# Side-chain swaps in a minibinder against RidA

The target was the enamine deaminase RidA (YjgF/YER057c/UK114 family) from Betaproteobacteria.

Target sequence: MTVQFPTPEGLARGSYSHVAVVAGGRTLYVSGQVAVDASGKVVGATFAEQAEKVFDNLQAALAAGGAEFRHVVKLNTYVRDLTSAKVALLREIRARRFGGHLPASTLVGTPALVHENMMLEVEAVAVVE

Starting minibinder: GKRYVITPFLDAKEYKRKGYIIIIIKGKYRDDDDDDDDYYYYDYLPPMDYDEENGLAYIFYVISEDDEYDNDDNFLPFSSEDDAEDFVDNQ

This is the structural model for those sequences.
Amino acid sequence: MTVQFPTPEGLARGSYSHVAVVAGGRTLYVSGQVAVDASGKVVGATFAEQAEKVFDNLQAALAAGGAEFRHVVKLNTYVRDLTSAKVALLREIRARRFGGHLPASTLVGTPALVHENMMLEVEAVAVVE
Amino acid sequence: GKRYVITPFLDAKEYKRKGYIIIIIKGKYRDDDDDDDDYYYYDYLPPMDYDEENGLAYIFYVISEDDEYDNDDNFLPFSSEDDAEDFVDNQ
Repeated sequence: MTVQFPTPEGLARGSYSHVAVVAGGRTLYVSGQVAVDASGKVVGATFAEQAEKVFDNLQAALAAGGAEFRHVVKLNTYVRDLTSAKVALLREIRARRFGGHLPASTLVGTPALVHENMMLEVEAVAVVE
Repeated sequence: GKRYVITPFLDAKEYKRKGYIIIIIKGKYRDDDDDDDDYYYYDYLPPMDYDEENGLAYIFYVISEDDEYDNDDNFLPFSSEDDAEDFVDNQ
């Protein structure tokens, strides 16, 4: 198996994997995606709207490397003004987009992103055969 | 039973009540017999409340203010805002 997600003993269960083990394939390092359109304009008035756009942009970036969400092995999410509602929303978006696939994950708050209107940024590592 | 999917998500809000946080997630919903392949199913559907007049669906969670929100078991799902508030009020 090129990629495995073993279940460690003694760790709390979450909507993510604690570890991804990669034994080959082609590795994609995907730049952080933010809620911008093709012209670089920040779009989305709510956190939910921006999160949807971020994952649309992540999907496009993955596709350029020949990958889908099911190939993601690590996801890093950076959120301005992190709240429980934002965590819950991101769990729902990931459940919908990843179809039960659980990459290794980091979700943290950040005081700023490169533009004051940006509410979150998501970067990924993916592996394809 | 008839199944629905929520796409896109439009908003997520929270408020505090009696040491808990009540979370409301809103989105548009679609009938699962739609032939548009861009929509995804959950493998596990959360309880949802539907506003058919406006084409909206809502998901409700409760978490204690003291709980870690990176633990799935701490987010308790409810079918309505009234049910979430009733849970909180009876603790």

All structures and outcomes were computed, and none was measured experimentally.

## Trial 1: I6R/I25W

As modelled, I6R/I25W probably left the binder holding the target much less tightly. Binder Ile6 had made a backbone hydrogen bond to target Arg96, and binder Ile25 had rested against target Ala88 and Leu89. The variant could not be placed reliably, perhaps because tryptophan was too bulky. The starting design remained the current lead.

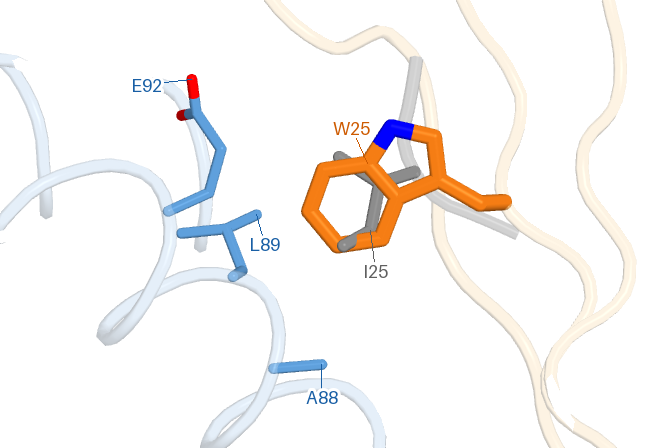
I25W is shown with the old side chain gray, the new one orange, and target Ala88, Leu89 and Glu92 blue. These views use one predicted model apiece and draw its polar contacts as dashes; the text counts only contacts that most of the models share.

## Trial 2: E14P/I23W/D73E

E14P/I23W/D73E was predicted to be a strongly affinity-reducing change. No credible complex emerged. Binder Glu14 had hydrogen-bonded to the target backbone at Ser84 and Ala85, which a proline side chain cannot do. Crowding where binder Ile23 had met target Ala88, or disturbance of binder Asp73's salt bridge to target Arg13, may also have contributed.

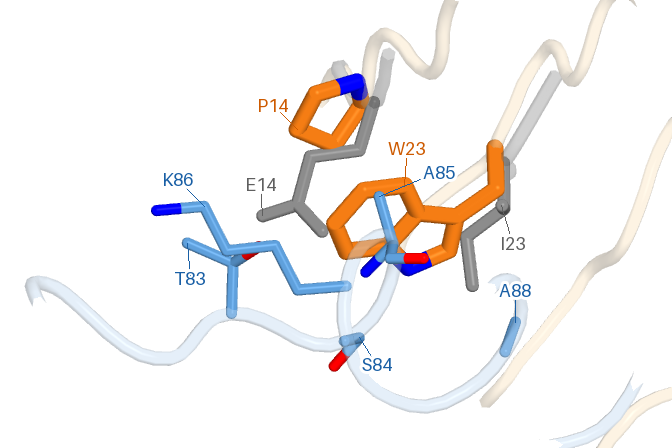
I23W and E14P are overlaid on the earlier pose, beside target Thr83, Ser84, Ala85, Lys86 and Ala88.

## Trial 3: F9E/I23V

According to the prediction, F9E/I23V bound far worse than the current lead. Binder Phe9 had nestled among target Glu52, Leu89, Glu92, Ile93 and Arg96, whereas glutamate only grazed target Glu49. A carboxylate presumably suited this greasy, acid-flanked site poorly. Binder Val23 fell short of target Ala88, and backbone hydrogen bonds to target Thr46 and Arg96 disappeared.

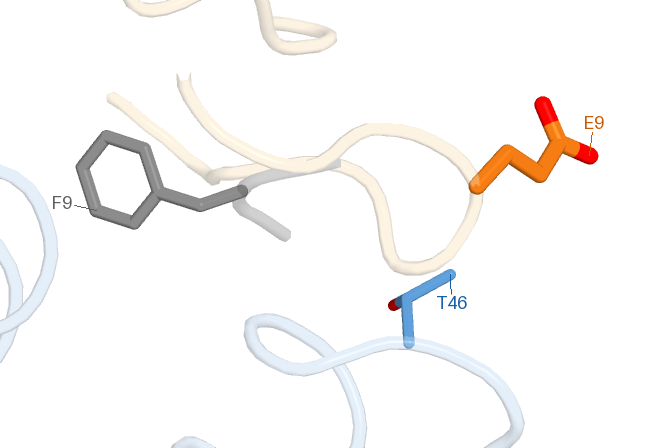
F9E appears with target Thr46, the old binder overlaid on the new pose.

## Trial 4: E14R/Y42G/D43K

E14R/Y42G/D43K was expected to lower affinity. Binder Arg14 touched target Thr83 and Ala85 but lacked glutamate's hydrogen bonds to the backbone, plausibly because its side chain donates rather than accepts them. Removing binder Tyr42 also cost a hydrogen bond to target Glu92, while binder position 43 made no lasting contact either way.

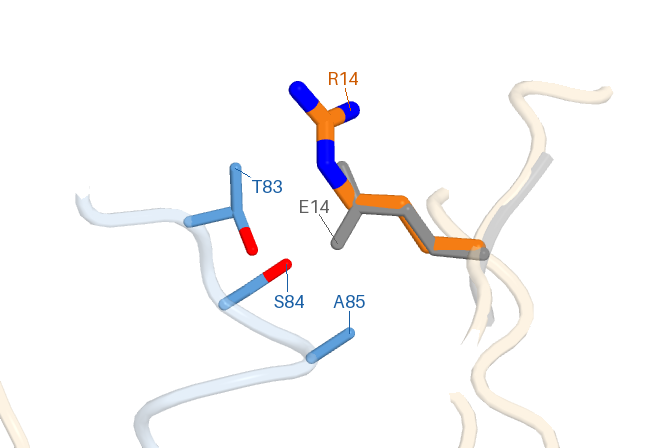
E14R appears beside target Thr83, Ser84 and Ala85.

## Trial 5: I25L/Y69P

With I25L/Y69P, predicted affinity rose, and this variant became the current lead. Binder Leu25 kept isoleucine's contacts with target Ala88 and Leu89. Binder Pro69 only brushed target Ser84 and Val87, where tyrosine had leaned more fully. Leucine may have fitted better, or proline may have stiffened its loop, but the contacts alone did not explain the gain.

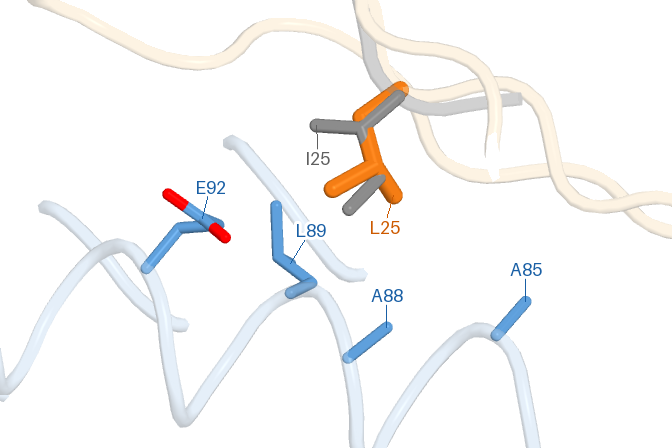
I25L appears beside target Ala85, Ala88, Leu89 and Glu92.

## Trial 6: T7Q/F75H

T7Q/F75H probably loosened binding, as modelled. Binder Gln7 still touched target Arg96. Binder His75 retained phenylalanine's contacts with target Ala88 and Arg91 and added a hydrogen bond to the latter. The loss had no obvious cause, although a polar ring may have covered that patch less favorably.

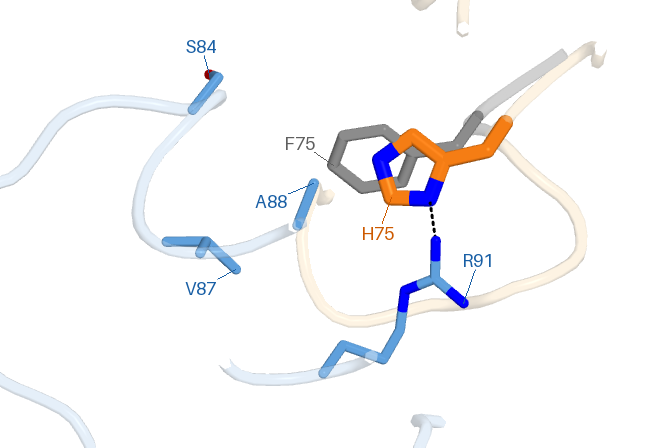
F75H appears beside target Ser84, Val87, Ala88 and Arg91.

## Trial 7: L25F/Y41Q

L25F/Y41Q was computed to be an affinity-reducing change. Binder Phe25 still met target Ala88 and Leu89, but the binder shifted and its first strand lost backbone hydrogen bonds to target Glu52 and Arg96. The rigid ring may have acted as a wedge. Binder Gln41 gave up only faint contacts.

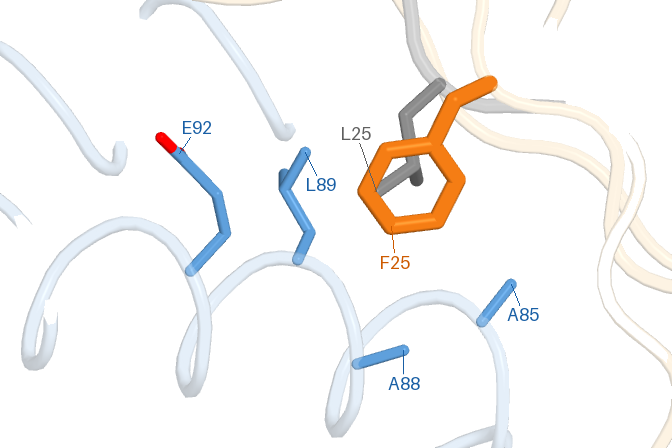
L25F appears beside target Ala85, Ala88, Leu89 and Glu92.

## Trial 8: F9V/I59R

According to the prediction, F9V/I59R bound much worse than the current lead. Binder Val9 no longer reached target Ile93, suggesting an underfilled site. Binder Arg59 gained a salt bridge to target Glu92, but binder Tyr61 lost its hydrogen bond to that same residue. The backbone bond to target Thr46 also vanished.

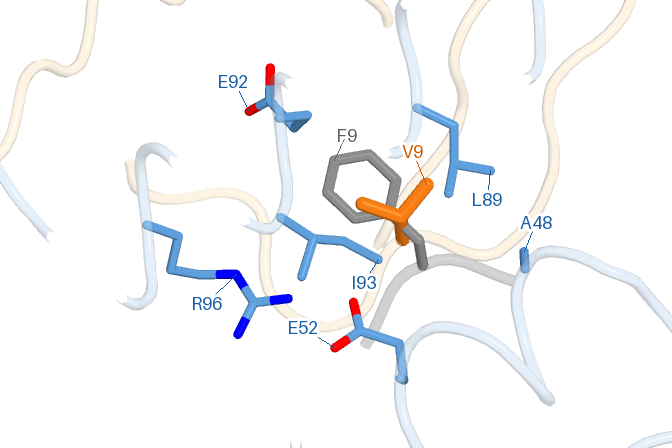
F9V appears among target Ala48, Glu52, Leu89, Glu92, Ile93 and Arg96.

## Trial 9: P8V/L10F

P8V/L10F was expected to lower affinity sharply. Binder Val8 still touched target Glu52, and binder Phe10 kept the backbone bond to target Thr46. The losses lay nearby, where binder Ile6 and Thr7 both released target Arg96, suggesting that the swaps had unsettled the strand.

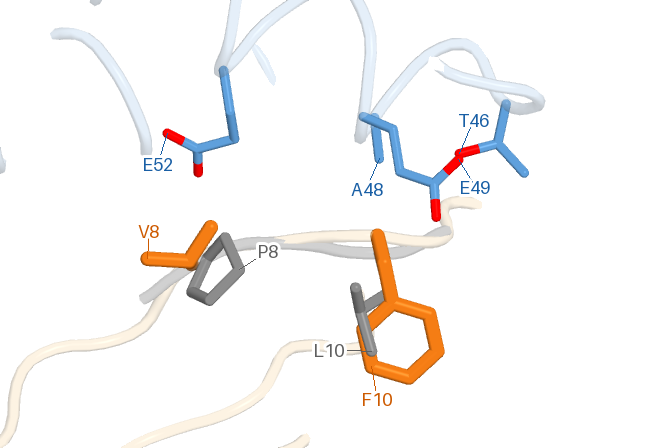
L10F and P8V appear beside target Thr46, Ala48, Glu49 and Glu52.

## Trial 10: P8L/Y42W

With P8L/Y42W, predicted affinity held roughly steady, and the swaps were not kept. Binder Leu8 lay against target Glu52 as proline had. Binder Tyr42 only skimmed target Ala95 in the current lead, and tryptophan found no stable partner, so its larger ring apparently added nothing.

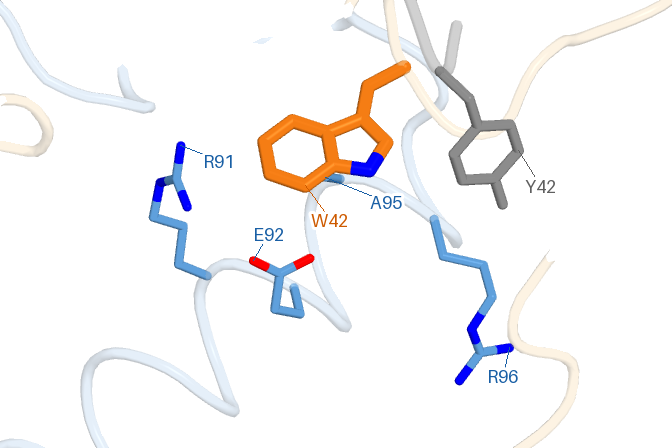
Y42W appears with target Arg91, Glu92, Ala95 and Arg96.

## Trial 11: E14M/Y41F/P69S

As modelled, E14M/Y41F/P69S probably left binding far weaker. Binder Met14 touched target Thr83, Ser84 and Ala85 without replacing glutamate's hydrogen bonds, again suggesting that this backbone needed a good acceptor. Binder positions 41 and 69 also lost their light contacts, and binder Asp72 lost its hydrogen bond to target Ser15.

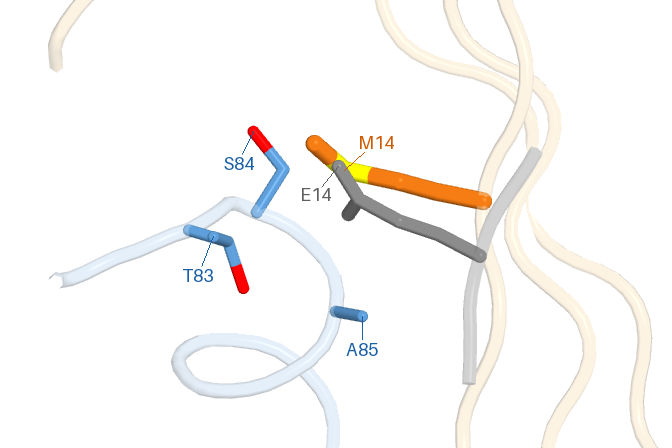
E14M appears beside target Thr83, Ser84 and Ala85.

## Trial 12: P8K/I59L/D83E

P8K/I59L/D83E was predicted to be essentially affinity-neutral and was set aside. Binder Lys8 kept the contact with target Glu52 but formed no salt bridge. Binder Leu59 met target Glu92 as isoleucine had, and position 83, in the binder's helix, stayed outside the interface.

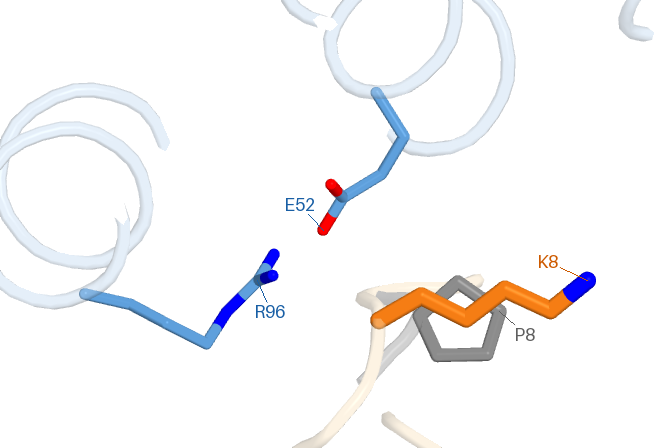
P8K appears beside target Glu52 and Arg96.

## Trial 13: L25M/Y40D

According to the prediction, L25M/Y40D bound about as well as the current lead, which was retained. Binder Met25 preserved contact with target Ala88 and Leu89 and also reached target Glu92, its flexible chain perhaps adapting where rings had not. Binder Asp40 lost only a glancing contact with target Gly99.

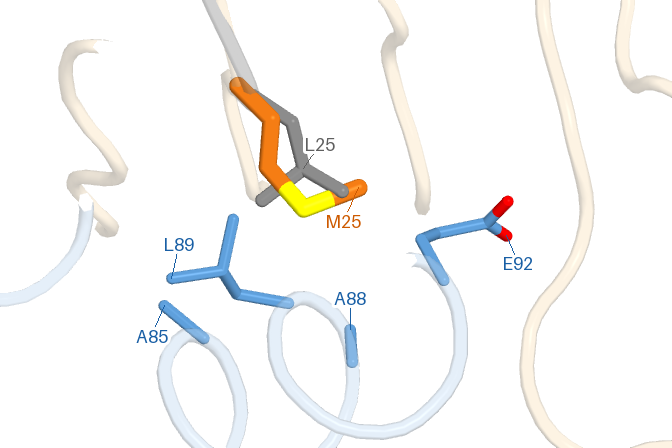
L25M appears beside target Ala85, Ala88, Leu89 and Glu92.

## Trial 14: F9M/Y40I

F9M/Y40I was expected to reduce affinity. Binder Met9 kept the backbone bond to target Glu52 and the contacts with target Leu89 and Ile93, but lost target Glu92. Methionine seemingly supplied phenylalanine's greasiness without its breadth. Binder position 40 remained peripheral.

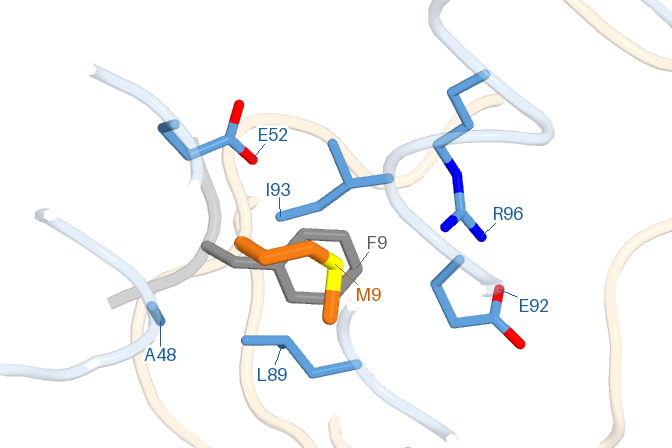
F9M appears among target Ala48, Glu52, Leu89, Glu92, Ile93 and Arg96.

## Trial 15: P8R/D72P/D83A

When the binder carried P8R/D72P/D83A, computed affinity rose, making this the current lead. Binder Arg8 stayed against target Glu52 and added a salt bridge to target Asp56, despite approaching the target's like-charged Arg97. Binder Pro72 lay against target Gly14, Ser15 and Arg91, giving up aspartate's hydrogen bond and salt bridge. Binder Ala83 made no lasting contact. The new charge pair or a stiffer loop could have helped, but neither was tested alone.

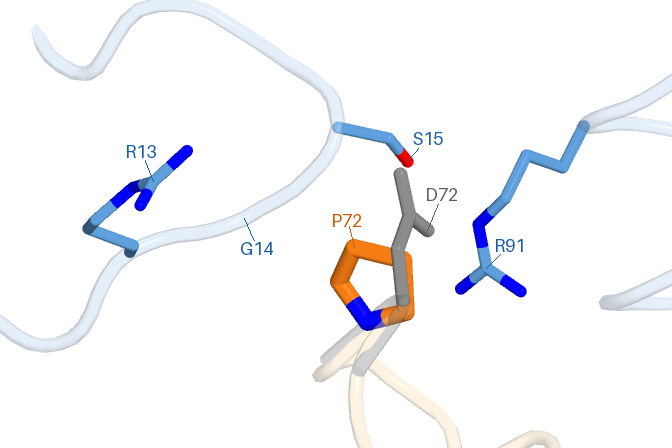
D72P appears beside target Arg13, Gly14, Ser15 and Arg91.

## Trial 16: T7D/I23V

T7D/I23V probably left modelled binding about as tight, and was not adopted. Binder Asp7 bonded to target Arg96 through its backbone, as threonine had. The shorter binder Val23 lost target Ala88, a loss perhaps offset by binder Ile21 and Pro69 settling against target Ser84.

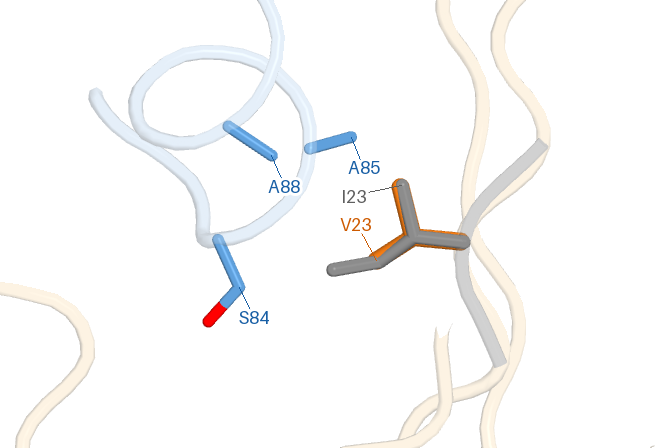
I23V appears beside target Ser84, Ala85 and Ala88.

## Trial 17: T7D/N90S

T7D/N90S was computed to be roughly affinity-neutral and was not kept. Binder Asp7 again preserved the backbone bond to target Arg96, which apparently did not require threonine. Binder position 90 lay outside the interface, and binder Tyr42 released target Ala95 at no evident cost.

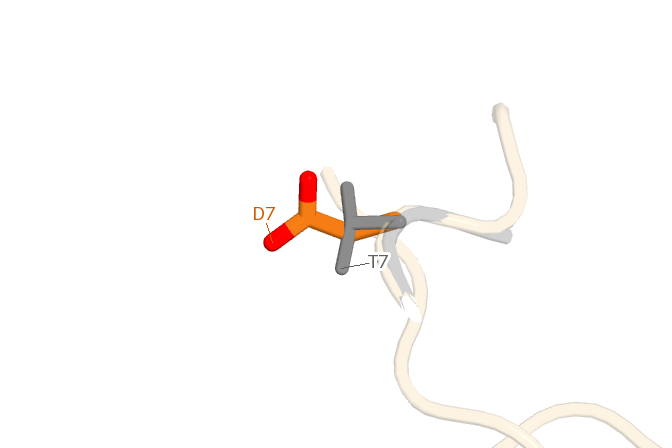
T7D appears with no target residue near enough to draw.

## Trial 18: T7D/Y44A/L45S

According to the prediction, T7D/Y44A/L45S bound much like the current lead, which stayed in place. The backbone bond to target Arg96 persisted. Binder loop positions 44 and 45 had no stable target partners before or after, which likely explained their tolerance of smaller side chains.

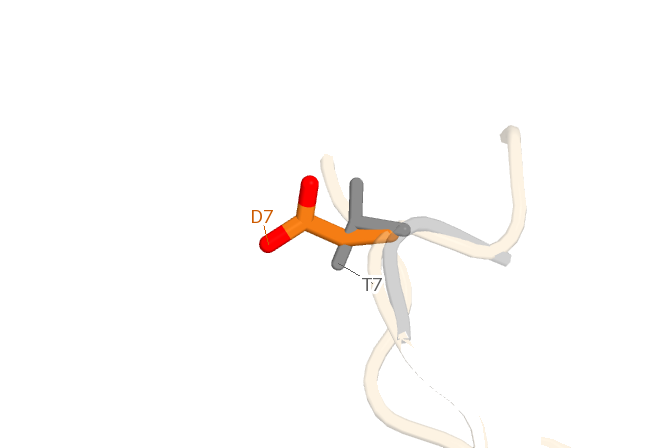
T7D is shown, with all target residues too distant to include.

## Trial 19: Y41M/L45S

Y41M/L45S was expected to leave affinity largely intact and was not carried forward. Binder Tyr41 had only grazed target Ala95 and Gly99, and neither new side chain engaged the target, so there was apparently little to lose.

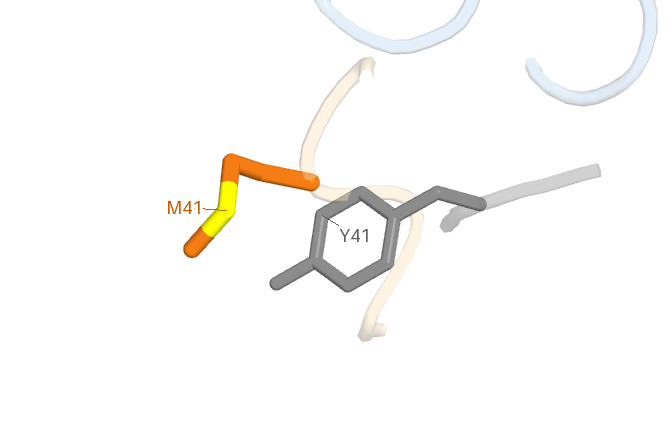
Y41M appears with the old binder overlaid on the new pose and no target residue near enough to draw.

## The final design: P8R/I25L/Y69P/D72P/D83A

The best design combined the swaps from trials 5 and 15. It had a confidently modelled interface and was predicted to bind more tightly than the starting design.

Final sequence: GKRYVITRFLDAKEYKRKGYIIIILKGKYRDDDDDDDDYYYYDYLPPMDYDEENGLAYIFYVISEDDEPDNPDNFLPFSSEDAAEDFVDNQ

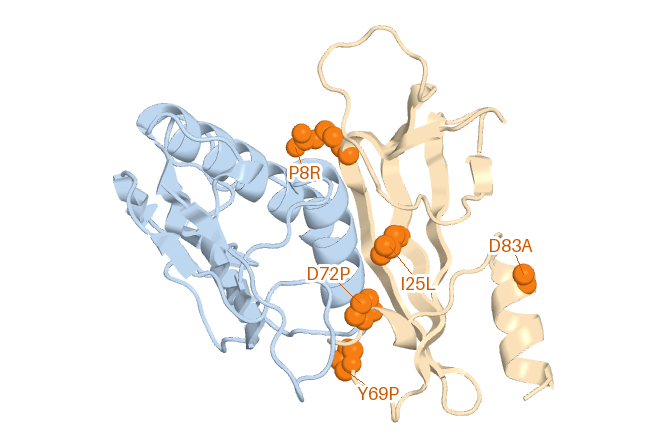
The final complex shows the target in pale blue, the binder in pale orange and the altered side chains as orange spheres.

## What the target wanted from a binder

The predictions favored a first binder strand that held target Thr46, Glu52 and Arg96 through backbone hydrogen bonds. On that strand, they preferred phenylalanine at position 9 against target Leu89 and Ile93, and glutamate at 14 to bond with the backbone of target Ser84 and Ala85. Around target Ala88, they favored aliphatic side chains at binder positions 23 (isoleucine or valine) and 25 (leucine or methionine), with phenylalanine at 75. Binder Tyr61 supplied a hydrogen bond to target Glu92. Binder Arg8, Pro69 and Pro72 accompanied the gains, although no swap was tested alone.

The predictions disfavored variants with aromatic rings at binder positions 23 or 25, smaller or charged residues at 9, no carboxylate at 14, or a first strand pulled from its backbone partners. An added hydrogen bond or salt bridge did not by itself ensure tighter predicted binding.